# Fitting a nanobody to the loops of a thioesterase

How does a binder grip a surface where small hydrophobic side chains lie among charges and exposed backbone? It must cover the greasy parts without stranding polar groups away from water. That is the problem this nanobody faces on a putative thioesterase from Actinomycetes. Every structure and effect on binding here is computed, not measured.

Target sequence: MNDLTGLQAQRDFDVTDADTAAALGSGTVGVLGTPRLLAWLEAATVSALDGRLGDGETSVGTRVDLKHRKPSAVGSTVRCAAEVTGHDGRKLEFRATAHADDGTLLAEAAIHRAIVDESAFA

Starting nanobody: EVQLVESGGGLVQAGGSLRLSCAASGSTSSIVSMGWYRQAPGKQRVVVASISTKGYTAYSNSVKGRFTISRDNAKNTVYLQMNSLKPEDTAVYYCWLILYSFSEYWGQGTQVTVSS

The two are predicted to dock like this:
Amino acid sequence: MNDLTGLQAQRDFDVTDADTAAALGSGTVGVLGTPRLLAWLEAATVSALDGRLGDGETSVGTRVDLKHRKPSAVGSTVRCAAEVTGHDGRKLEFRATAHADDGTLLAEAAIHRAIVDESAFA
Amino acid sequence: EVQLVESGGGLVQAGGSLRLSCAASGSTSSIVSMGWYRQAPGKQRVVVASISTKGYTAYSNSVKGRFTISRDNAKNTVYLQMNSLKPEDTAVYYCWLILYSFSEYWGQGTQVTVSS
């Protein structure tokens, strides 16, 4: 089994009016909703694994510890980065961060994913 | 630490227009977004429109194409131009802003009443 520790990726996302807490129904505020930010951070974890899982394998998120530290207005760009920090069997641990264009830390997370057979989740 | 002063509400016939304004003063250097919420009788307060410090706008579906939010960055003032008003737009309108700390500030509200 190949050790995936140290794999990393970065994804940039623009906040639209569809991405606010109000639009998502997770709150009433007109800034980036935490559930959407989490989806973007998980997308970065998926990108870090691109091409590195076996045939017929995928990964699913299993645990998240997210600190959403600063709001992001509609029209801002959020840079999501993820790195594999641990690999134990079929379990993967990531450190993930979100930054604004000016380098301000917006969020940080510990994310766990499990490698699974696609047929088990069809 | 931040004070918001709204103006521009009132009574108007359906199809008419109003322009709301809201000036922010105090500790305004970390504003992320400003905007307007409204609360109709017996309902929850909901977002109407917001604008970032870079000028990006967002609108609720019920007001798109009829309302326009704008801001004067030098004065920390936000405006809501409300056109083609309908009785369902009747509400107390609240100016709102949020800081990088997630601290929110609200105005006292201004009544908008649209008669048929």

Numbering runs sequentially along each chain, without an antibody scheme. The site centres on two target loops, Thr28 to Leu32 and Arg69 to Val74. Each variant alters the nanobody's parent sequence, meaning the best design so far, and only an improvement is carried forward.

## 1. Y56T, T57F and A58K

What is the verdict on these CDR2 changes? Predicted binding is far weaker. In the parent, Tyr56 lies against the target's Val74 and Gly75, and Ala58 also meets Val74. The variant cannot be placed reliably. Losing a ring and putting a charge beside valine may both hurt.

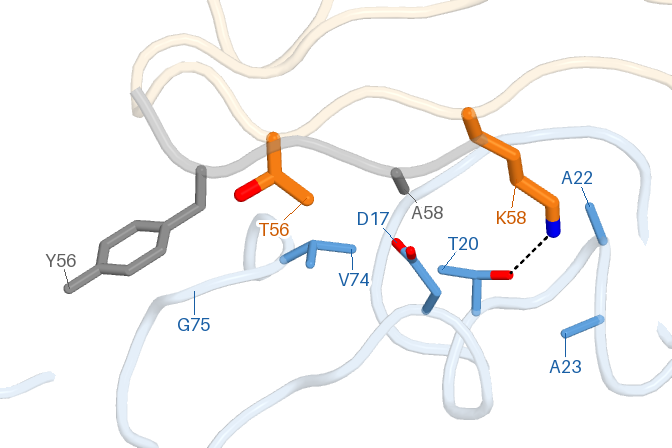
A58K and Y56T near target Asp17, Val74 and Gly75, with old side chains gray, new ones orange and target residues blue. Here and below, any dashes link polar atoms that lie close in one sampled model; only those that persist from model to model count as bonds in the text.

## 2. T57V, A58Y and L99D

Is this a worse binder than the parent? Yes, it is predicted to be far worse, with no dependable placement. Tyrosine may crowd the target's Val74, while aspartate brings a charge near its Pro71, but their effects cannot be separated.

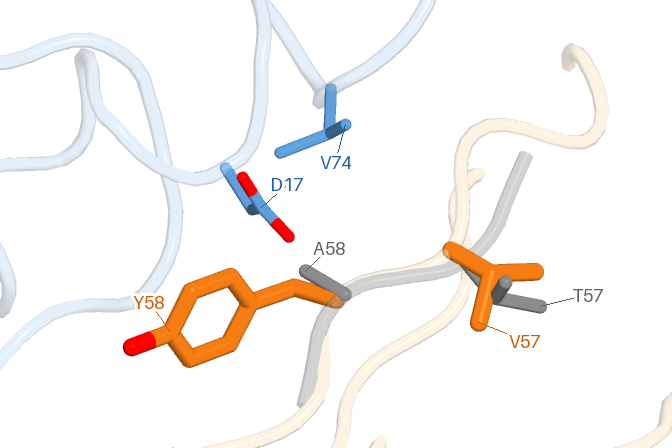
A58Y and T57V, overlaid on the parent's pose, beside target Asp17 and Val74.

## 3. Y100W

Is this CDR3 change favorable or unfavorable? Neither; it looks neutral in the prediction. Tryptophan keeps tyrosine's contact with the target's Lys70 and also reaches Leu106. An extra contact need not bring a gain, and Tyr100 stays.

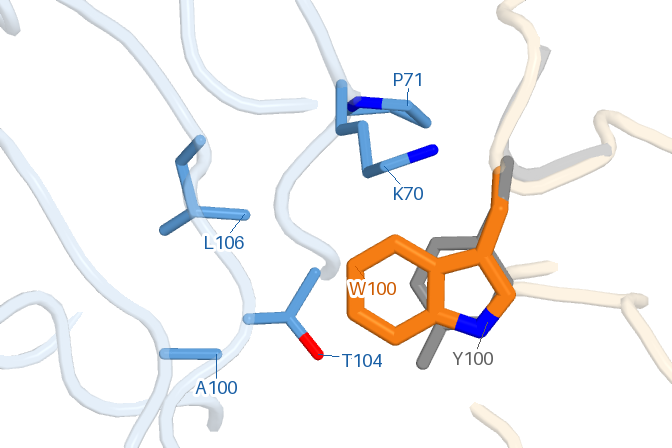
Y100W beside target Lys70, Pro71 and Leu106.

## 4. Y56W and L99Y

Do these changes improve recognition? No, predicted recognition worsens, and the pose becomes uncertain. Tyr56 already covers the target's Val74 and Gly75, while Leu99 only grazes its Pro71. Either larger replacement may be awkward to accommodate.

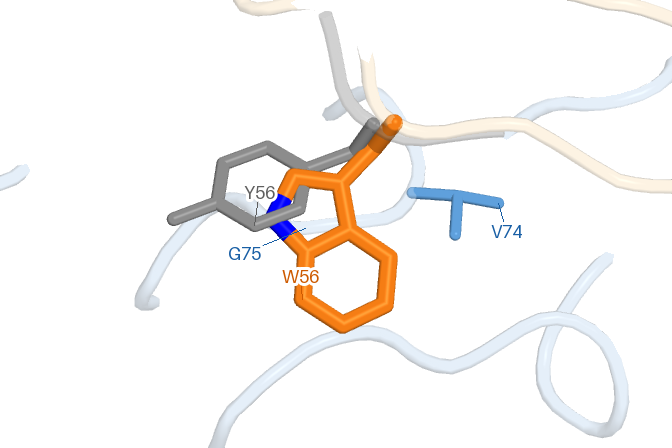
Y56W beside target Val74 and Gly75.

## 5. S50P, Y56Q and I98V

What happens to affinity with these changes? Predicted affinity falls, and no reliable arrangement emerges. Proline could distort the nanobody's backbone near the target's Gly30, and glutamine removes the ring beside Val74. Valine shortens a side chain that rests on target Val31 and Pro71. Any of these could contribute.

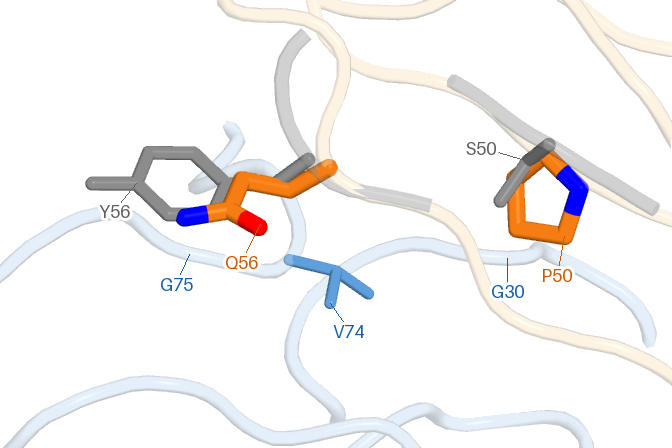
Y56Q and S50P with target Gly30, Val74 and Gly75.

## 6. Y100R and F102W

How does this CDR3 pair fare? Predicted binding is stronger, and both changes enter the parent sequence. Arg100 trades tyrosine's contact with target Lys70 for a salt bridge to the target's Asp102.

The nanobody's Trp102 keeps phenylalanine's contacts along target His68 to Pro71, reaches Val31, and hydrogen-bonds to the backbone of His68 and Arg69. A broader ring carrying an NH plausibly suits this partly polar surface, though neither change is tested alone.

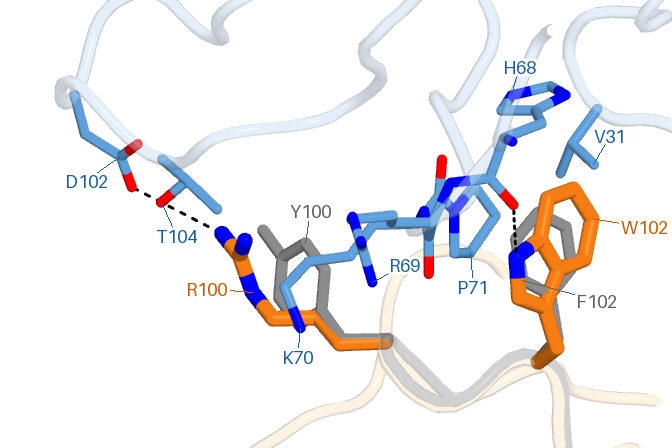
F102W and Y100R with target Val31, His68 to Pro71, and Asp102.

## 7. W96Y

Does W96Y make a worse binder? Yes, modelled binding weakens. Trp96 rests against the target's Val29, whereas tyrosine makes no lasting target contact, perhaps because its ring is smaller. The nanobody's Tyr37 gains packing against target Thr28, evidently without making up the difference.

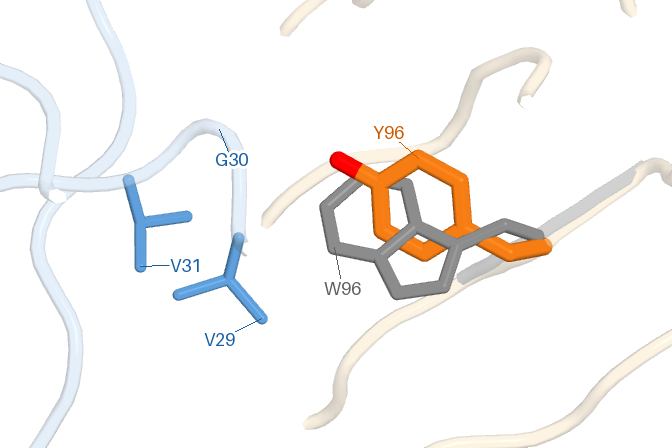
W96Y beside target Val29, Gly30 and Val31.

## 8. S50R

Does this change help or harm? It greatly harms predicted binding. Ser50 just brushes the target's Gly30, and with arginine the complex has no trustworthy pose. A long, charged side chain probably lacks room so near the target's backbone.

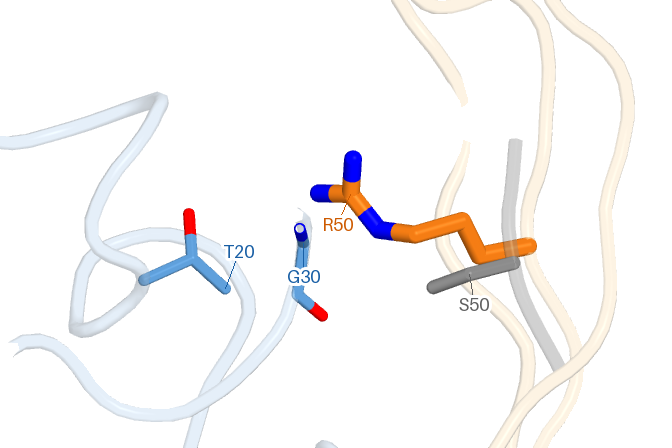
S50R near target Thr20 and Gly30.

## 9. S33L, A58I and R100Y

Is the target better recognized after these changes? No, computed recognition is far worse, and the placement is unresolved. Removing Arg100 gives up the salt bridge to target Asp102. Leucine and isoleucine may also overfill the spaces beside the target's Ala73 and Val74.

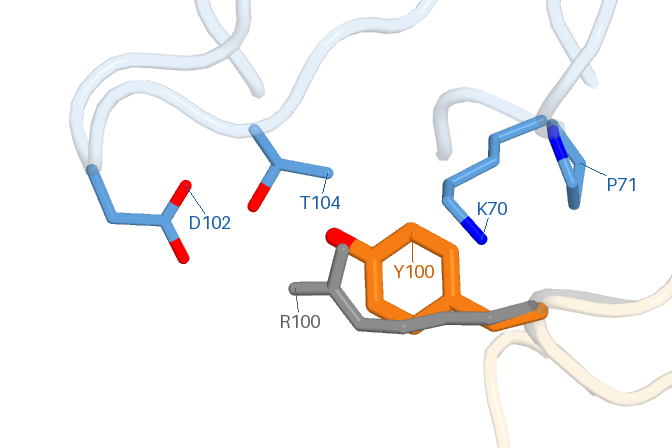
R100Y near target Lys70 and Asp102.

## 10. V32N and W96A

How does affinity respond to this pair? It is predicted to fall sharply, leaving no credible pose. Val32 in CDR1 sits against the target's Pro71 and Ala73, and Trp96 against its Val29. Making one polar and the other tiny probably sacrifices hydrophobic contact with both loops.

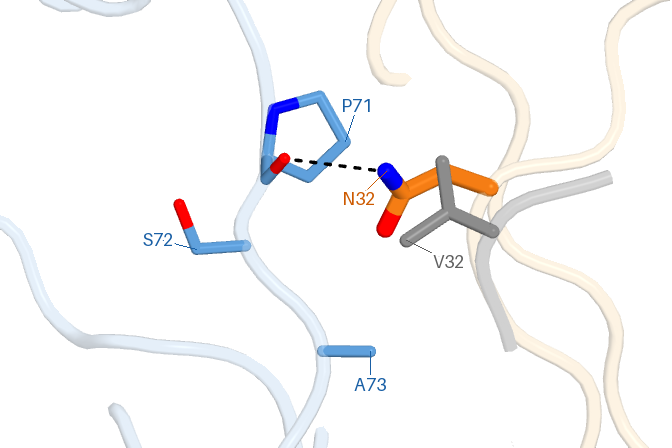
V32N beside target Pro71, Ser72 and Ala73.

## 11. S52P and L99A

What is the verdict here? Predicted binding is far weaker. Pro52 meets the target's Ala73 more fully than serine does, and Ala99, like leucine, only skims Pro71. Elsewhere, Trp96 loses contact with target Val29. These modest shifts do not readily explain so large a drop.

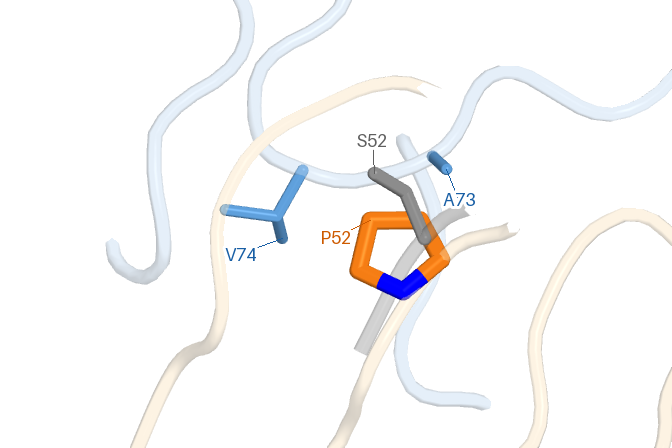
S52P beside target Ala73 and Val74.

## 12. S50T

Is the nanobody a worse binder with S50T? No, it is predicted to bind far better, and Thr50 joins the parent sequence. Like serine, it only brushes the target's Gly30, and Trp96 even loses its contact with target Val29.

The contacts do not explain the gain. Threonine's extra methyl group might steady the local structure while still fitting where arginine seems too large.

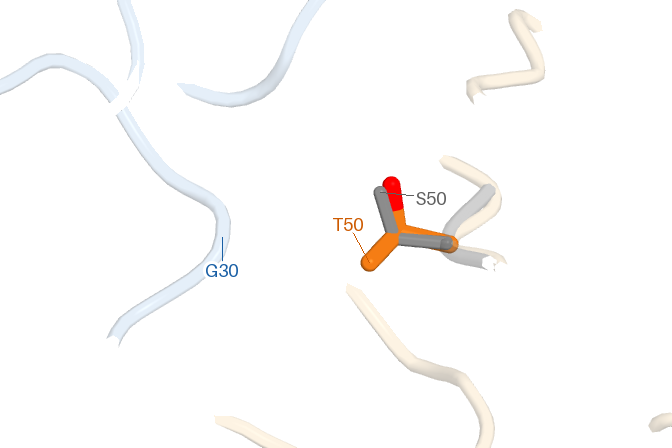
S50T beside target Gly30.

## 13. V32T, Y59I and I98V

Are these changes favorable or unfavorable? They are strongly unfavorable for predicted binding. Thr32 still meets the target's Pro71 and Ala73, but Val98 scarcely reaches Val31 and Pro71, and position 59 loses its faint touch on Asp17. Trp102 also loses its hydrogen bond to target Arg69. Looser packing between the loops is one plausible cause.

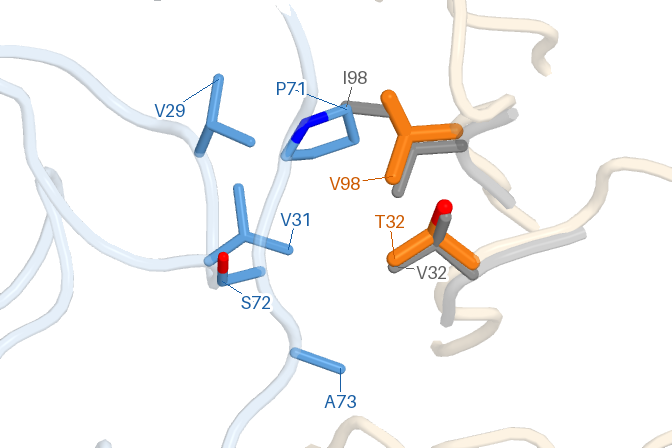
V32T and I98V with target Val31, Pro71 and Ala73.

## 14. Y56Q, I98M and W102Y

Does this combination improve recognition? No, modelled recognition is far worse. Gln56 keeps the contact with target Gly75, but Met98 exchanges Val31 for Ala73. Tyr102 holds the target's Lys70 and Pro71 and reaches Thr104 and Leu106, while losing Val31 and the backbone bonds to His68 and Arg69. The new contacts seem a poor substitute.

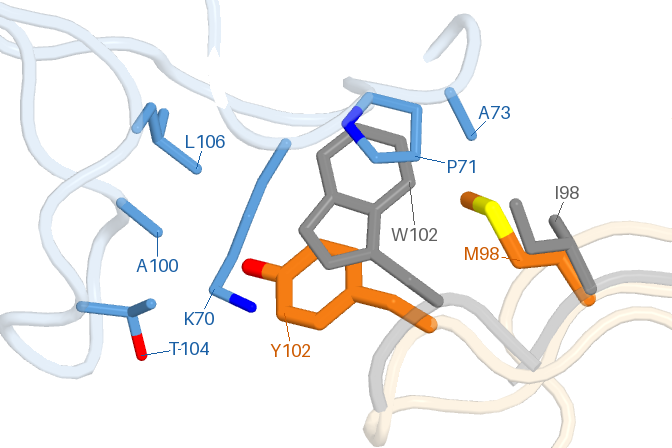
W102Y and I98M, with the parent overlaid on the new pose, near target Lys70, Pro71, Ala73, Thr104 and Leu106.

## 15. Y56H and L99E

What do these changes do to affinity? Predicted affinity holds about steady, so the parent stays. Histidine preserves the contact with target Gly75, and glutamate, like leucine, hardly meets Pro71. Its charge may be tolerated because it can remain in water.

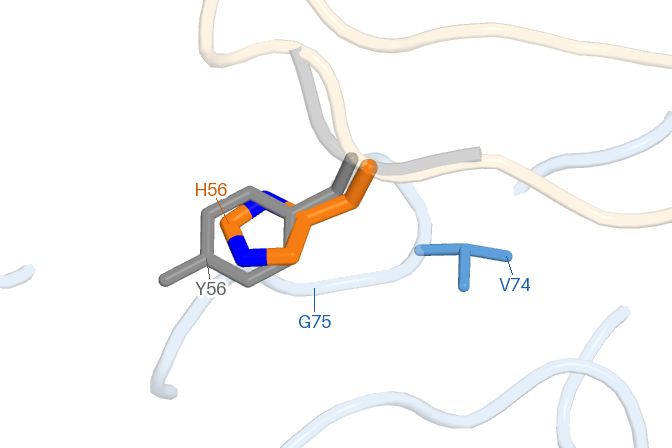
Y56H beside target Val74 and Gly75.

## 16. I98F

How does I98F fare? Computed binding is far weaker. Phenylalanine keeps the target's Val31 and Pro71 and adds Val29, while Trp96 gains contact with target Gly30. However, Trp102 loses Val31 and its hydrogen bond to His68. The bulkier ring appears to gain contacts at its neighbor's expense.

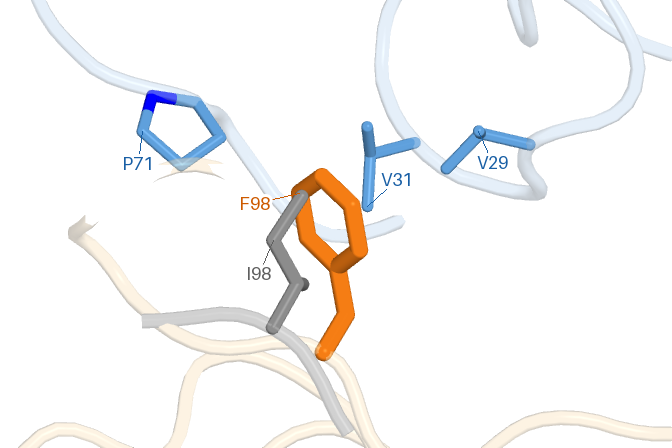
I98F among target Val29, Val31 and Pro71.

## 17. T57P, Y59L and R100E

Is this variant worse than its parent? No, it is predicted to bind better, and all three changes are kept. Glu100 forms a salt bridge with the target's Lys70, replacing arginine's bridge to Asp102, so either charge can find a partner here.

Pro57 gives up a slight contact with target Val74, which Tyr56 now rests against, and Leu59 still grazes Asp17. The gain could come from the new charge pair, a better-seated CDR2, or both.

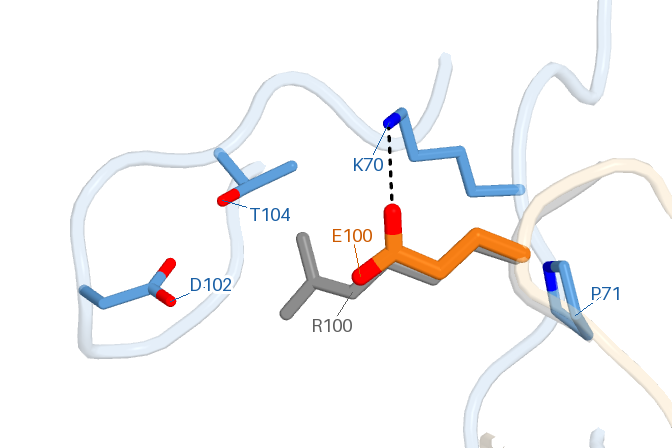
R100E near target Lys70 and Asp102.

## 18. A58L, L59R and E100N

Do these changes help or harm? They greatly harm predicted binding. Neutral Asn100 loses the salt bridge to target Lys70, and Arg59 only brushes Asp17 despite their opposite charges. Leu58 meets both Asp17 and Val74 on the target, but Tyr56 loses Val74, suggesting crowding.

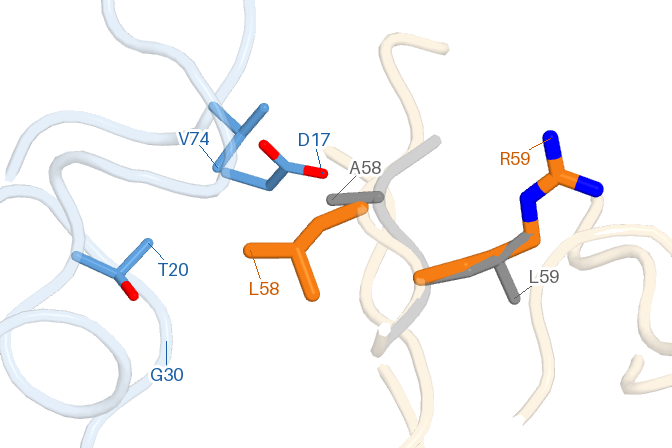
A58L and L59R near target Asp17 and Val74.

## 19. V32Y, I98W and W102N

Does recognition improve with these changes? No, it is predicted to be far worse, and the nanobody cannot be positioned with confidence. All three parent residues meet the target's Pro71. Large rings at 32 and 98 may crowd it, while asparagine lacks tryptophan's broad surface.

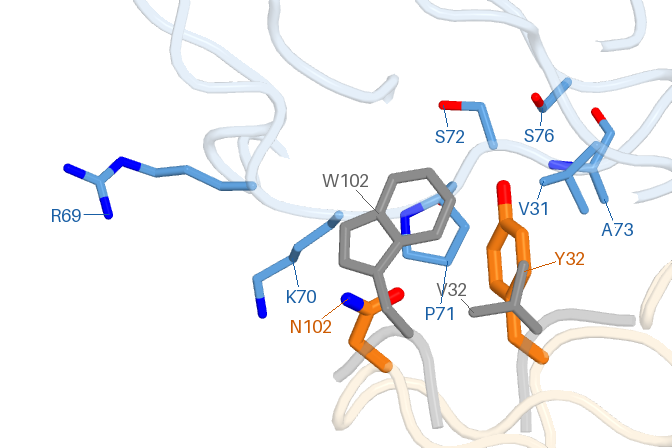
W102N and V32Y, overlaid on the parent's pose, near target Val31, Pro71 and Ala73.

## What the predictions favor

The best design is variant 17, predicted to bind far better than the start and with a confidently modelled interface. It carries S50T, T57P, Y59L, Y100E and F102W.

Final nanobody: EVQLVESGGGLVQAGGSLRLSCAASGSTSSIVSMGWYRQAPGKQRVVVATISTKGYPALSNSVKGRFTISRDNAKNTVYLQMNSLKPEDTAVYYCWLILESWSEYWGQGTQVTVSS

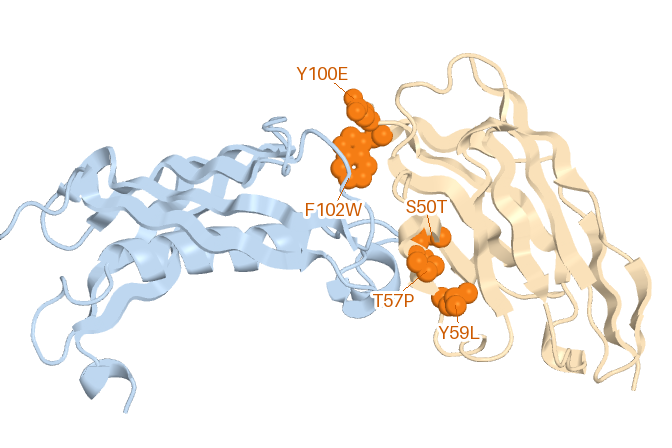
The final complex, with the target pale blue, the binder pale orange and side chains that differ from the start as orange spheres.

The predictions favor a closely fitted hydrophobic cluster around the target's Pro71: compact Val32, branched Ile98, and Trp102, which also bonds to the backbone of target His68 and Arg69. Nearby, a ring at 56 and a small alanine at 58 cover the target's Val74. Threonine is preferred at 50, the only gain traced to a single change, and tryptophan is worth keeping at 96 even though its target contact does not persist.

Polar partners complete the interface. Glu100 pairs with target Lys70, while the framework's Lys64 pairs with target Asp17 and its Tyr37 bonds to the backbone of target Thr28 and Gly30. Neither framework residue is varied, so their contribution is untested.

The predictions argue against arginine at 50, tyrosine at 96 and phenylalanine at 98. Less directly, because other changes accompany them, they discourage bulk at 58, polar residues at 32, a shorter side chain at 98 and the loss of Trp102. On this surface, they tend to reward side chains that fit without disturbing their neighbors.